Mutating a nanobody against a bacterial HNH endonuclease

The target, a bacterial HNH endonuclease or possibly one domain of it: MPFEMETVSENGVRREKDKARSLRRTHWWNNKIQRGVCHYCRRHVGREQLTMDHVVPLSRGGKSKKGNIVPACKECNSKKKYLLPIEWDEYLESLAKSEPDS

The starting nanobody, numbered sequentially rather than by an antibody scheme: QVQLQESGGGLVQAGGSLRLSCAASGSISSLDAMGWYRQAPGKQRELVAVITEDSTFYADSVKGRFTISRDNAKNTVYLQMDSLRPEDTAVYYCNALDTSGGITIYWGQGTQVTVSS

A model of the two together, with the target as the first chain:
């Protein structure tokens, strides 16, 4: 047998998915989606239309921690896919318009 | 609190090479990703390359010529630029993503790269 059955990174991703599932049942997450607002586009879509988004995706090393989790509407989730915010031109442009840097 | 400092820009002949560095300093807990954008005069800012713990990304225009790398111990990202072309002329900006206290994006002030024909 040249290899172990599972790599550490695959086990790590599975554990992070389990943490995310647990976080979805907490008061913290329910409060976070209460307003029904997508983090990225800022539209009011209703809480049932919000998904749990990992800002840095699990496949790219992200963890299921509160700082890395935001509510996202299905449209933004589809546009973002596996992108980071710093790879997502539309999102960066939205921040620049509200940026106080001048 | 985090400051990004680019270095390594300059004037180079077409076909030449440059290596850019971007060092993060200040109150750093961790940076989830670091990357490079560039902006040529009269053009929109363009993503060049990004590196995370588990992945790299390159714009099609630089694939095979540019290599991003990172020294996590120094919180420094590098951009090795080979086979430079006049169209690579731009101000190159470093950025970084930190999710430890919410989503924070840091930008450097930029370094000029000029490629002459």
């Amino acid at each position: 047998m040249p290899f172990e059955m599972e790599t550490v990174s695959e086990n790590g991703v599975r554990r992070e998915k389990d943490k995310a599932r647990s976080l979805r049942r907490t008061h913290w997450w329910n409060n976070k989606i209460q307003r029904g607002v997508c983090h990225y586009c800022r539209r009011h879509v209703g809480r049932e239309q919000l998904t749990m988004d990992h800002v840095v995706p699990l496949s790219r090393g992200g963890k299921s921690k509160k700082g890395n989790i935001v509510p996202a509407c299905k449209e933004c989730n589809s546009k973002k896919k596996y992108l980071l915010p710093i790879e997502w031109d539309e999102y960066l442009e939205s921040l620049a318009k509200s940026e106080p840097d001048s | 609190q985090v400051q990004l400092q680019e270095s390594g820009g300059g004037l180079v002949q077409a076909g030449g090479s440059l290596r850019l560095s971007c060092a993060a300093s200040g109150s750093i807990s961790s940076l989830d990703a670091m990357g490079w954008y560039r902006q040529a005069p009269g053009k929109q800012r363009e993503l060049v390359a990004v590196i995370t713990e588990d992945s790299t990304f390159y714009a099609d225009s630089v694939k095979g010529r540019f290599t991003i790398s990172r020294d996590n111990a120094k919180n420094t990202v590098y951009l090795q630029m080979d086979s430079l072309r006049p169209e690579d002329t731009a101000v190159y900006y470093c950025n970084a993503l930190d999710t430890s206290g919410g989503i924070t994006i840091y930008w450097g002030q930029g370094t000029q790269v000029t490629v002459s024909s």

All structures and binding outcomes here were predicted by computation, not measured.

The first candidate carried Ser55Gly in the nanobody's CDR2, and its predicted binding was far poorer than that of its parent, the starting design. Ser55 had rested against the target's Arg60 and hydrogen-bonded to it. Glycine has no side chain for either job, and no reliable pose emerged, suggesting that this small polar contact helped anchor the loop.

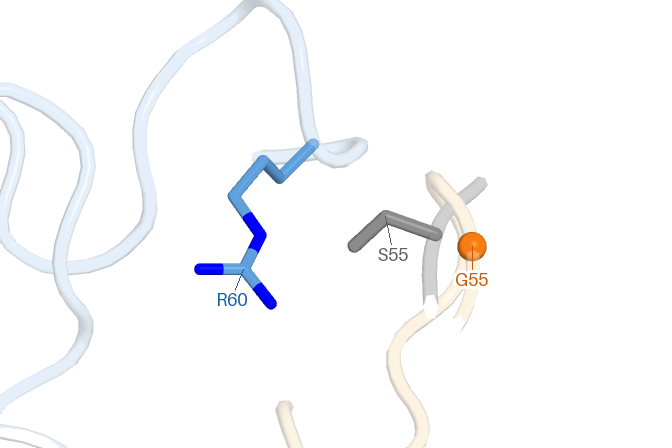
Ser55Gly overlaid on the parent's pose near Arg60, with the old side chain gray, the new residue orange and target residues blue. These views use one predicted model apiece and draw its polar contacts as dashes; the description keeps to bonds found in a majority of the models.

With Ile105Arg, in CDR3, predicted affinity dropped sharply. The isoleucine had packed against the target's Pro85 and Ile86, a nonpolar patch at the start of a helix. The variant could not be placed with confidence, and a long, charged side chain was presumably a poor partner for that surface.

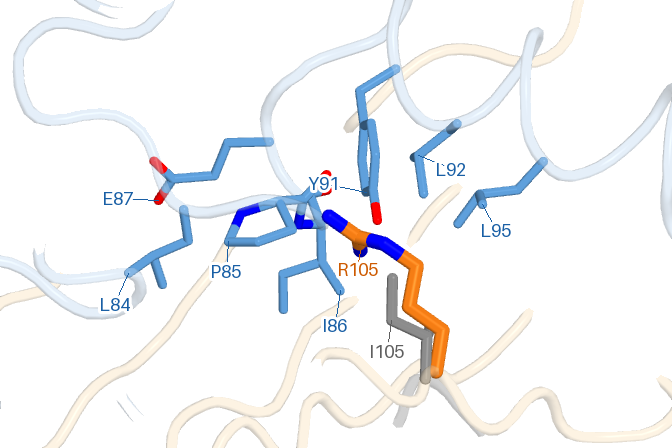
Ile105Arg overlaid on the parent's pose, near target Pro85, Ile86 and Leu92.

Ile105Leu also left modelled binding well below the parent's. Leucine matches isoleucine in size and greasiness, yet the fit against the target's Pro85 and Ile86 gave way to an uncertain pose. I would infer that shape mattered too, perhaps the branch close to the backbone that both leucine and arginine lack.

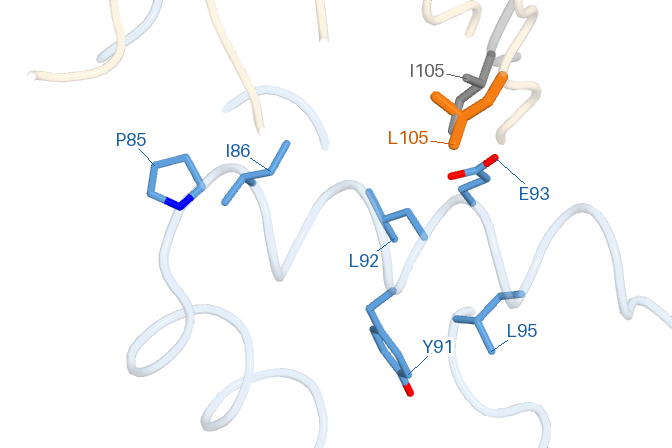
Ile105Leu with target Pro85, Ile86, Tyr91 and Leu92.

When Asp32Thr was made in CDR1, binding was predicted to be much weaker. Asp32 had lain against the target's Val56, whereas the threonine met Val55 in a different pose of the nanobody. Removing the charge may have unsettled the original arrangement, though a contact with valine would hardly call for an acid.

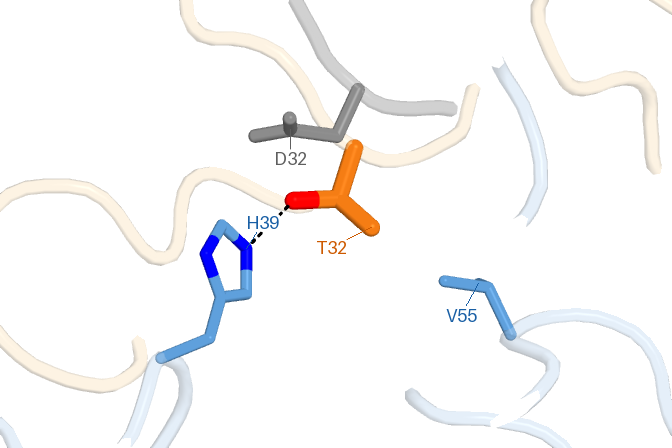
Asp32Thr near target His39 and Val55, with the parent overlaid on the new pose.

Computed affinity fell a long way for Ile103Tyr. This CDR3 isoleucine had packed against the target's His39 and Val55, and with tyrosine there was no dependable pose. The broad, rigid ring probably could not use the space that suited a compact aliphatic group.

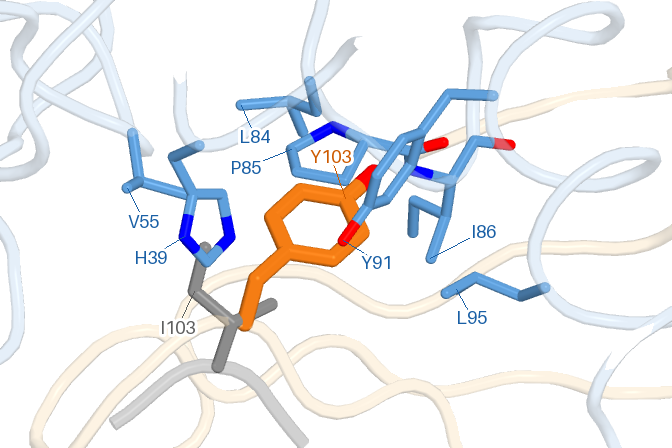
Ile103Tyr overlaid on the parent's pose, near target His39, Val55 and Pro85.

The Asp32Tyr candidate seemed far weaker than the parent in the prediction. An aromatic ring might in principle cover the target's Val56 better than aspartate had, but no convincing complex formed. Tyrosine and threonine differ greatly in size, so bulk alone was unlikely to explain both results.

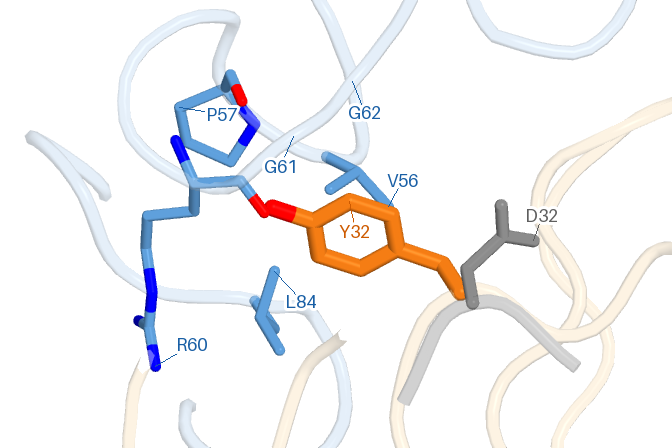
Asp32Tyr overlaid on the parent's pose, near target Val56, Pro57 and Arg60.

With Ala96Val at the base of CDR3, the expected binding was much poorer. Ala96 had only grazed the target's Ile86, so its contacts do not explain why the pose became uncertain. The larger side chain may have disturbed the nanobody's own packing beneath the loop.

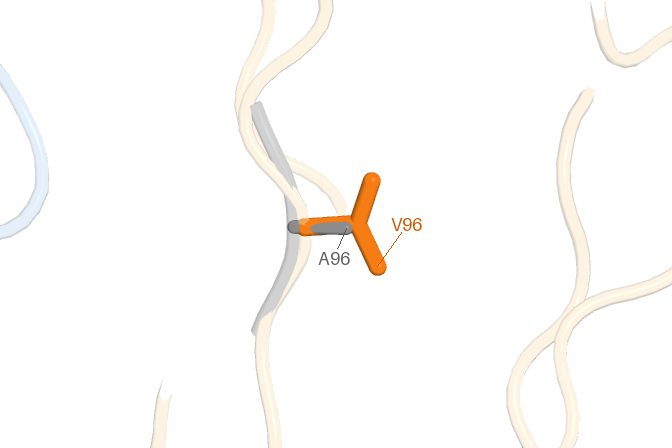
Ala96Val, with no target residue near enough to draw.

Predicted affinity went up with Thr99Val, in CDR3. Threonine had packed against the target's Val55, and valine kept that contact while also reaching Gly67 and Asn68. The two side chains have nearly the same shape, with a methyl replacing the hydroxyl, so the gain plausibly came from presenting a wholly nonpolar face where threonine had made no hydrogen bond to the target. This candidate became the parent.

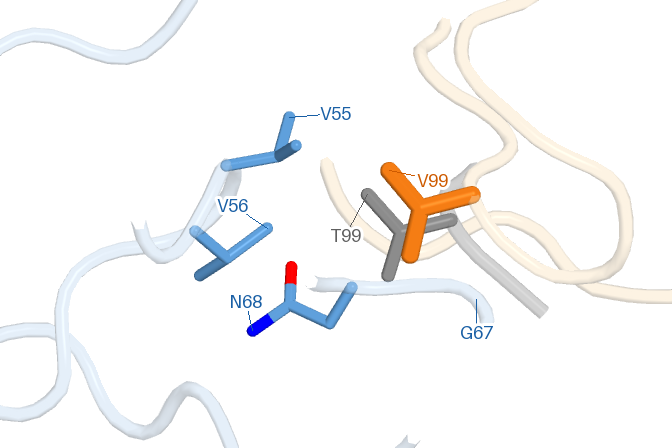
Thr99Val with target Val55, Val56, Gly67 and Asn68.

For Ser100Glu, next door in CDR3, modelled binding strength was about level with the new parent's. Both serine and glutamate merely brushed the target's Gly67, and the acid found no charged partner. Nanobody Leu97 lost its contact with the target's Ile86, and Ile103 those with Tyr40 and Pro85, apparently at little net cost. The mutation was not kept.

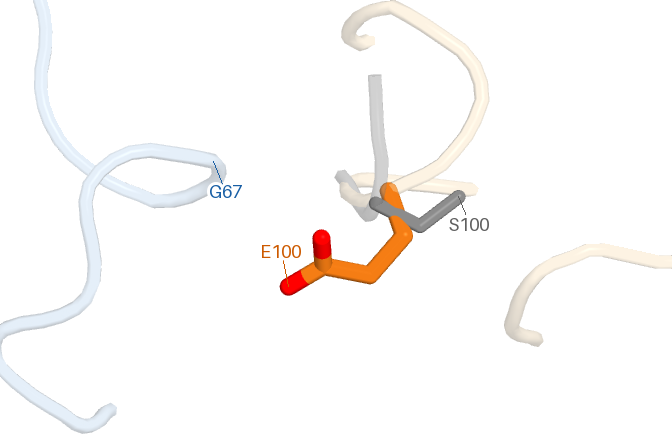
Ser100Glu beside target Gly67.

Once Gly102Pro was introduced into CDR3, binding was predicted to be far poorer. The glycine had scarcely touched the target's Gly67, and proline made no lasting contact. The losses appeared over in CDR2, where Thr52 gave up its hydrogen bond to the backbone of target Arg60 and Asp54 left Gly61. Proline's restricted backbone may have reshaped CDR3 enough to alter how the whole nanobody sat.

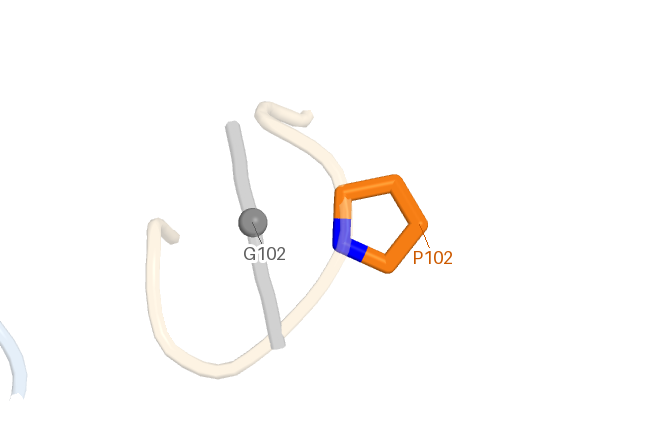
Gly102Pro, with the parent overlaid on the new pose and no target residue near enough to draw.

Computed affinity went down steeply for Ile103Asn. In this parent the isoleucine nestled among the target's His39, Tyr40, Val55 and Pro85, while the asparagine variant had no trustworthy pose. A polar amide is costly to bury without hydrogen-bond partners. Together with the tyrosine result, this suggested a site that was particular about both size and nonpolar character.

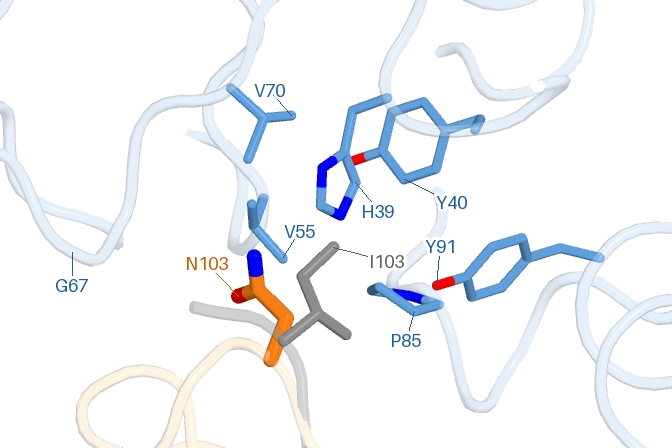
Ile103Asn overlaid on the parent's pose, among target His39, Tyr40, Val55 and Pro85.

Leu97Glu, also in CDR3, came out much weaker than the parent in modelled binding. Leucine had covered the target's Pro85 and Ile86, and no firm pose was found without it. A carboxylate there would have to shed water against side chains that offer nothing in return, which probably accounted for the loss.

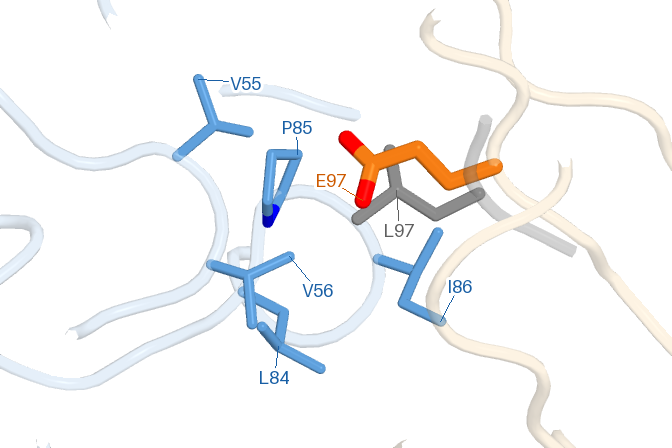
Leu97Glu overlaid on the parent's pose, near target Val55, Pro85 and Ile86.

With Phe57Val in CDR2, binding was expected to be considerably worse. The phenylalanine had made only glancing contact with the target's Arg60 and Glu87, and valine made none that persisted. Nanobody Asp54 also came away from target Gly61, and Ile105 from Pro85. The ring may have supported the surrounding surface, since its direct contacts seemed too slight to explain the effect.

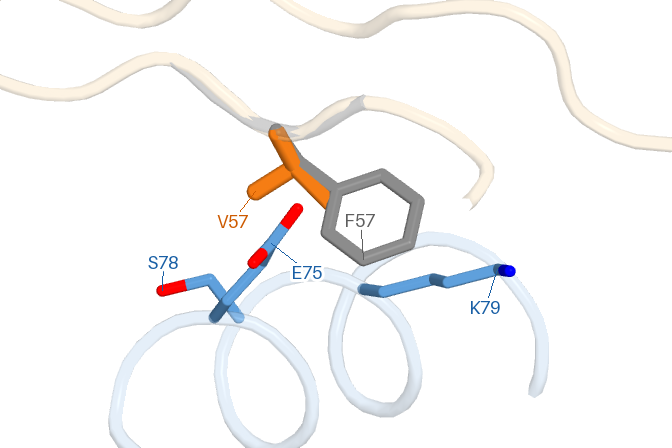
Phe57Val near target Glu75, Ser78 and Lys79, with the parent overlaid on the new pose.

Predicted affinity dropped heavily with Met34Ile in CDR1. Met34 had been only marginally in touch with the target's Ile86, so the interface offers little explanation for the unreliable pose that followed. This position usually points into an antibody domain's core, where a branched replacement could have strained the packing.

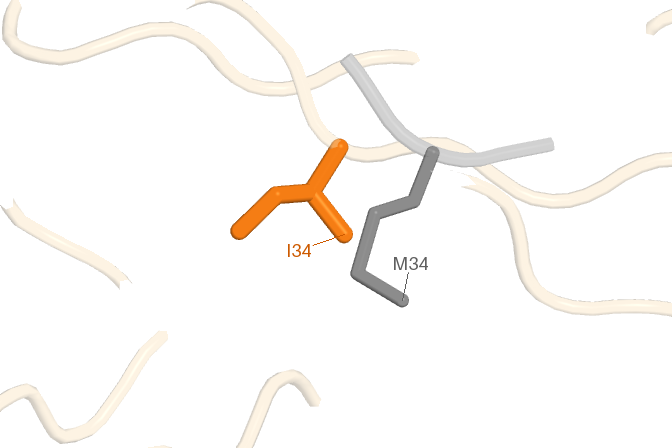
Met34Ile, with no target residue near enough to draw.

For Asp32Ser, computed binding again lay far below the parent's. Here Asp32 only skimmed the target's Val56, yet the serine variant could not be positioned with any certainty. Small, branched and aromatic neutral replacements had now all fared badly, which pointed to the carboxylate itself, although this parent's contacts did not show why.

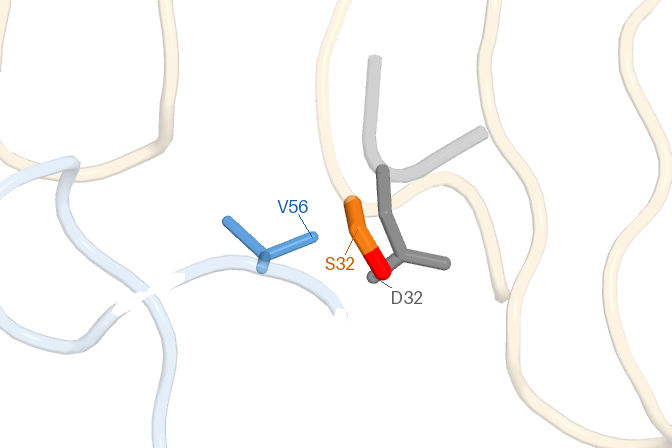
Asp32Ser beside target Val56.

When Asp54Gly was made in CDR2, predicted binding improved. Aspartate had simply leaned on the target's Gly61, whereas glycine formed backbone-to-backbone hydrogen bonds with Glu6 and Arg60. Glycine's conformational freedom probably let the turn line up its main chain with these partners, and removing an acid may have eased the approach of Glu6. This candidate, carrying Thr99Val as well, became the parent.

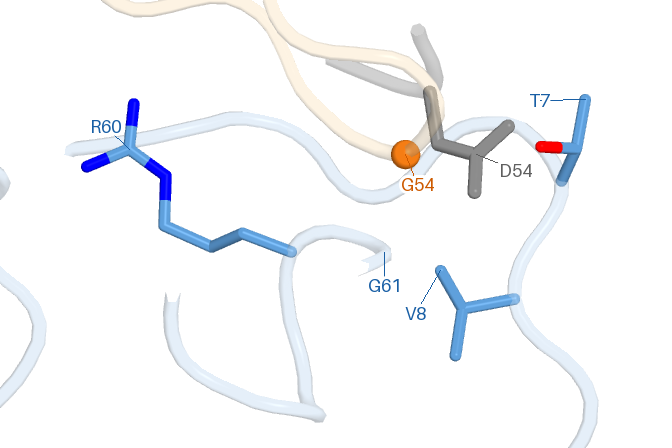
Asp54Gly with target Thr7, Val8, Arg60 and Gly61.

Modelled affinity fell markedly for Ser55Val. In the new parent, Ser55 packed against the target's Phe3 and Arg60 and hydrogen-bonded to the latter, but valine kept only the packing on Arg60. The pose shifted, bringing nanobody Phe57 against Arg60, while Gly54 lost its bond to target Glu6 and framework Tyr37 lost both Asp89 and Leu92. Since neither glycine nor valine could stand in for serine, the hydroxyl was probably what counted.

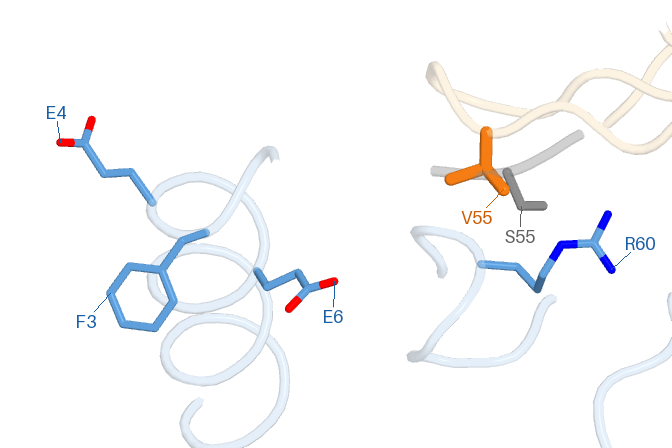
Ser55Val with target Phe3, Glu4, Glu6 and Arg60.

The Val99His candidate appeared much weaker than the parent in the calculation. Valine had fitted against the target's Val55, Gly67 and Asn68, and histidine yielded no credible pose. Its ring is both larger and more polar, so the results at this position were consistent with a preference for a small, nonpolar side chain.

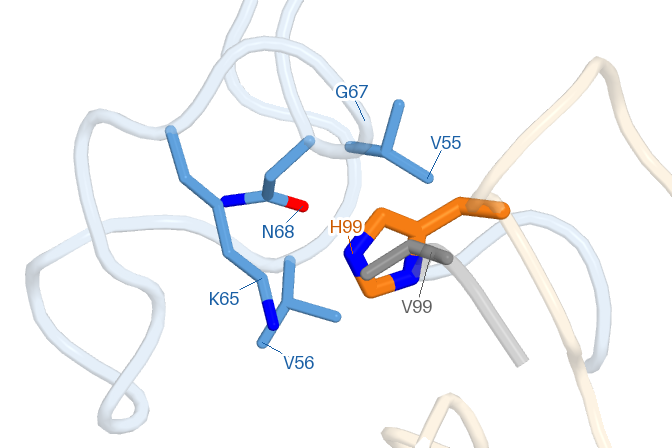
Val99His overlaid on the parent's pose, near target Val55, Gly67 and Asn68.

With Asn95Phe at the foot of CDR3, predicted binding was far poorer. Phenylalanine packed against the target's Ile86 as asparagine had, and framework Tyr37 and Trp107 gained packing there too. However, nanobody Val50 lost Ile86, and Tyr37 lost its hydrogen bond to target Asp89 and its contact with Leu92. The ring seemed to have rearranged a snug site, so more hydrophobic surface did not mean a better fit.

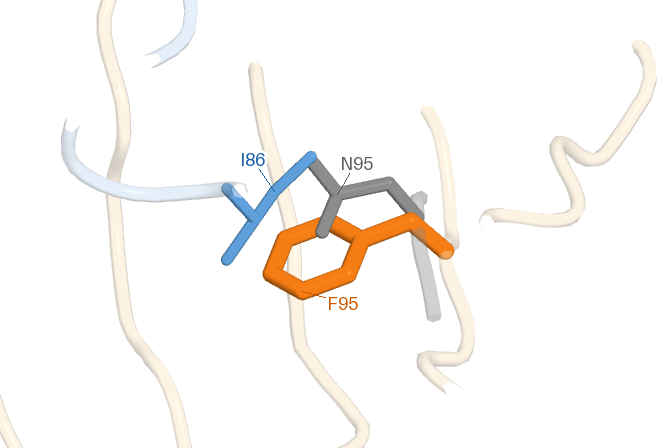
Asn95Phe against target Ile86.

The best design overall combined Asp54Gly and Thr99Val, with a confidently modelled interface and predicted binding far better than at the start. Its sequence was: QVQLQESGGGLVQAGGSLRLSCAASGSISSLDAMGWYRQAPGKQRELVAVITEGSTFYADSVKGRFTISRDNAKNTVYLQMDSLRPEDTAVYYCNALDVSGGITIYWGQGTQVTVSS

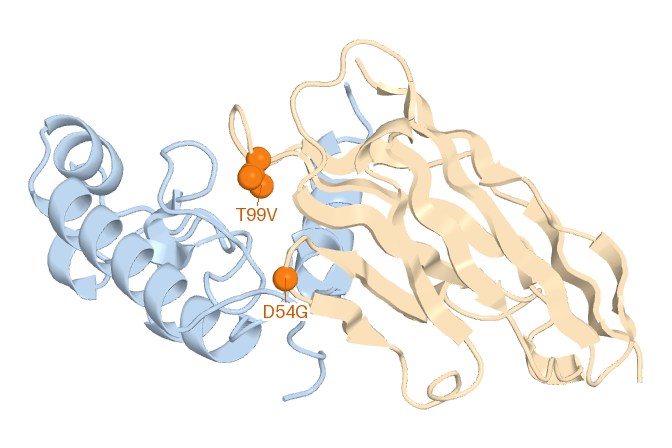
The final complex, with the target pale blue, the nanobody pale orange and the mutated positions as orange spheres.

For this target, the predictions favor a closely fitted nonpolar surface over Pro85, Ile86 and the region around Val55. On the nanobody, that means Leu97 and Ile105 against Pro85 and Ile86, Ile103 extending to His39 and Tyr40, and a small, nonpolar Val99 against Val55, Gly67 and Asn68. A modest side chain such as Asn95 suits the space beside Ile86. Tyr37, Leu47, Val50 and Trp107, none of them mutated here, cover the target's helix from Ile86 to Leu92, with Tyr37 hydrogen-bonding to Asp89 and the Ile86 backbone.

Around the target's Arg60 and N-terminus, the predictions favor hydrogen bonds from CDR2: Thr52 and the small, polar Ser55 to Arg60, the Gly54 backbone to Glu6 and Arg60, and the Thr56 backbone to Glu4. They also favor keeping the ring of nanobody Phe57, which met target Pro2 in the final model, and the acid of Asp32, which there formed a salt bridge with Lys65. They argue against charged, polar or bulky substitutions in the nonpolar patch, and against assuming that a conservative swap or a lightly contacting position is safe, as Ile105Leu, Met34Ile, Ala96Val and Gly102Pro illustrated.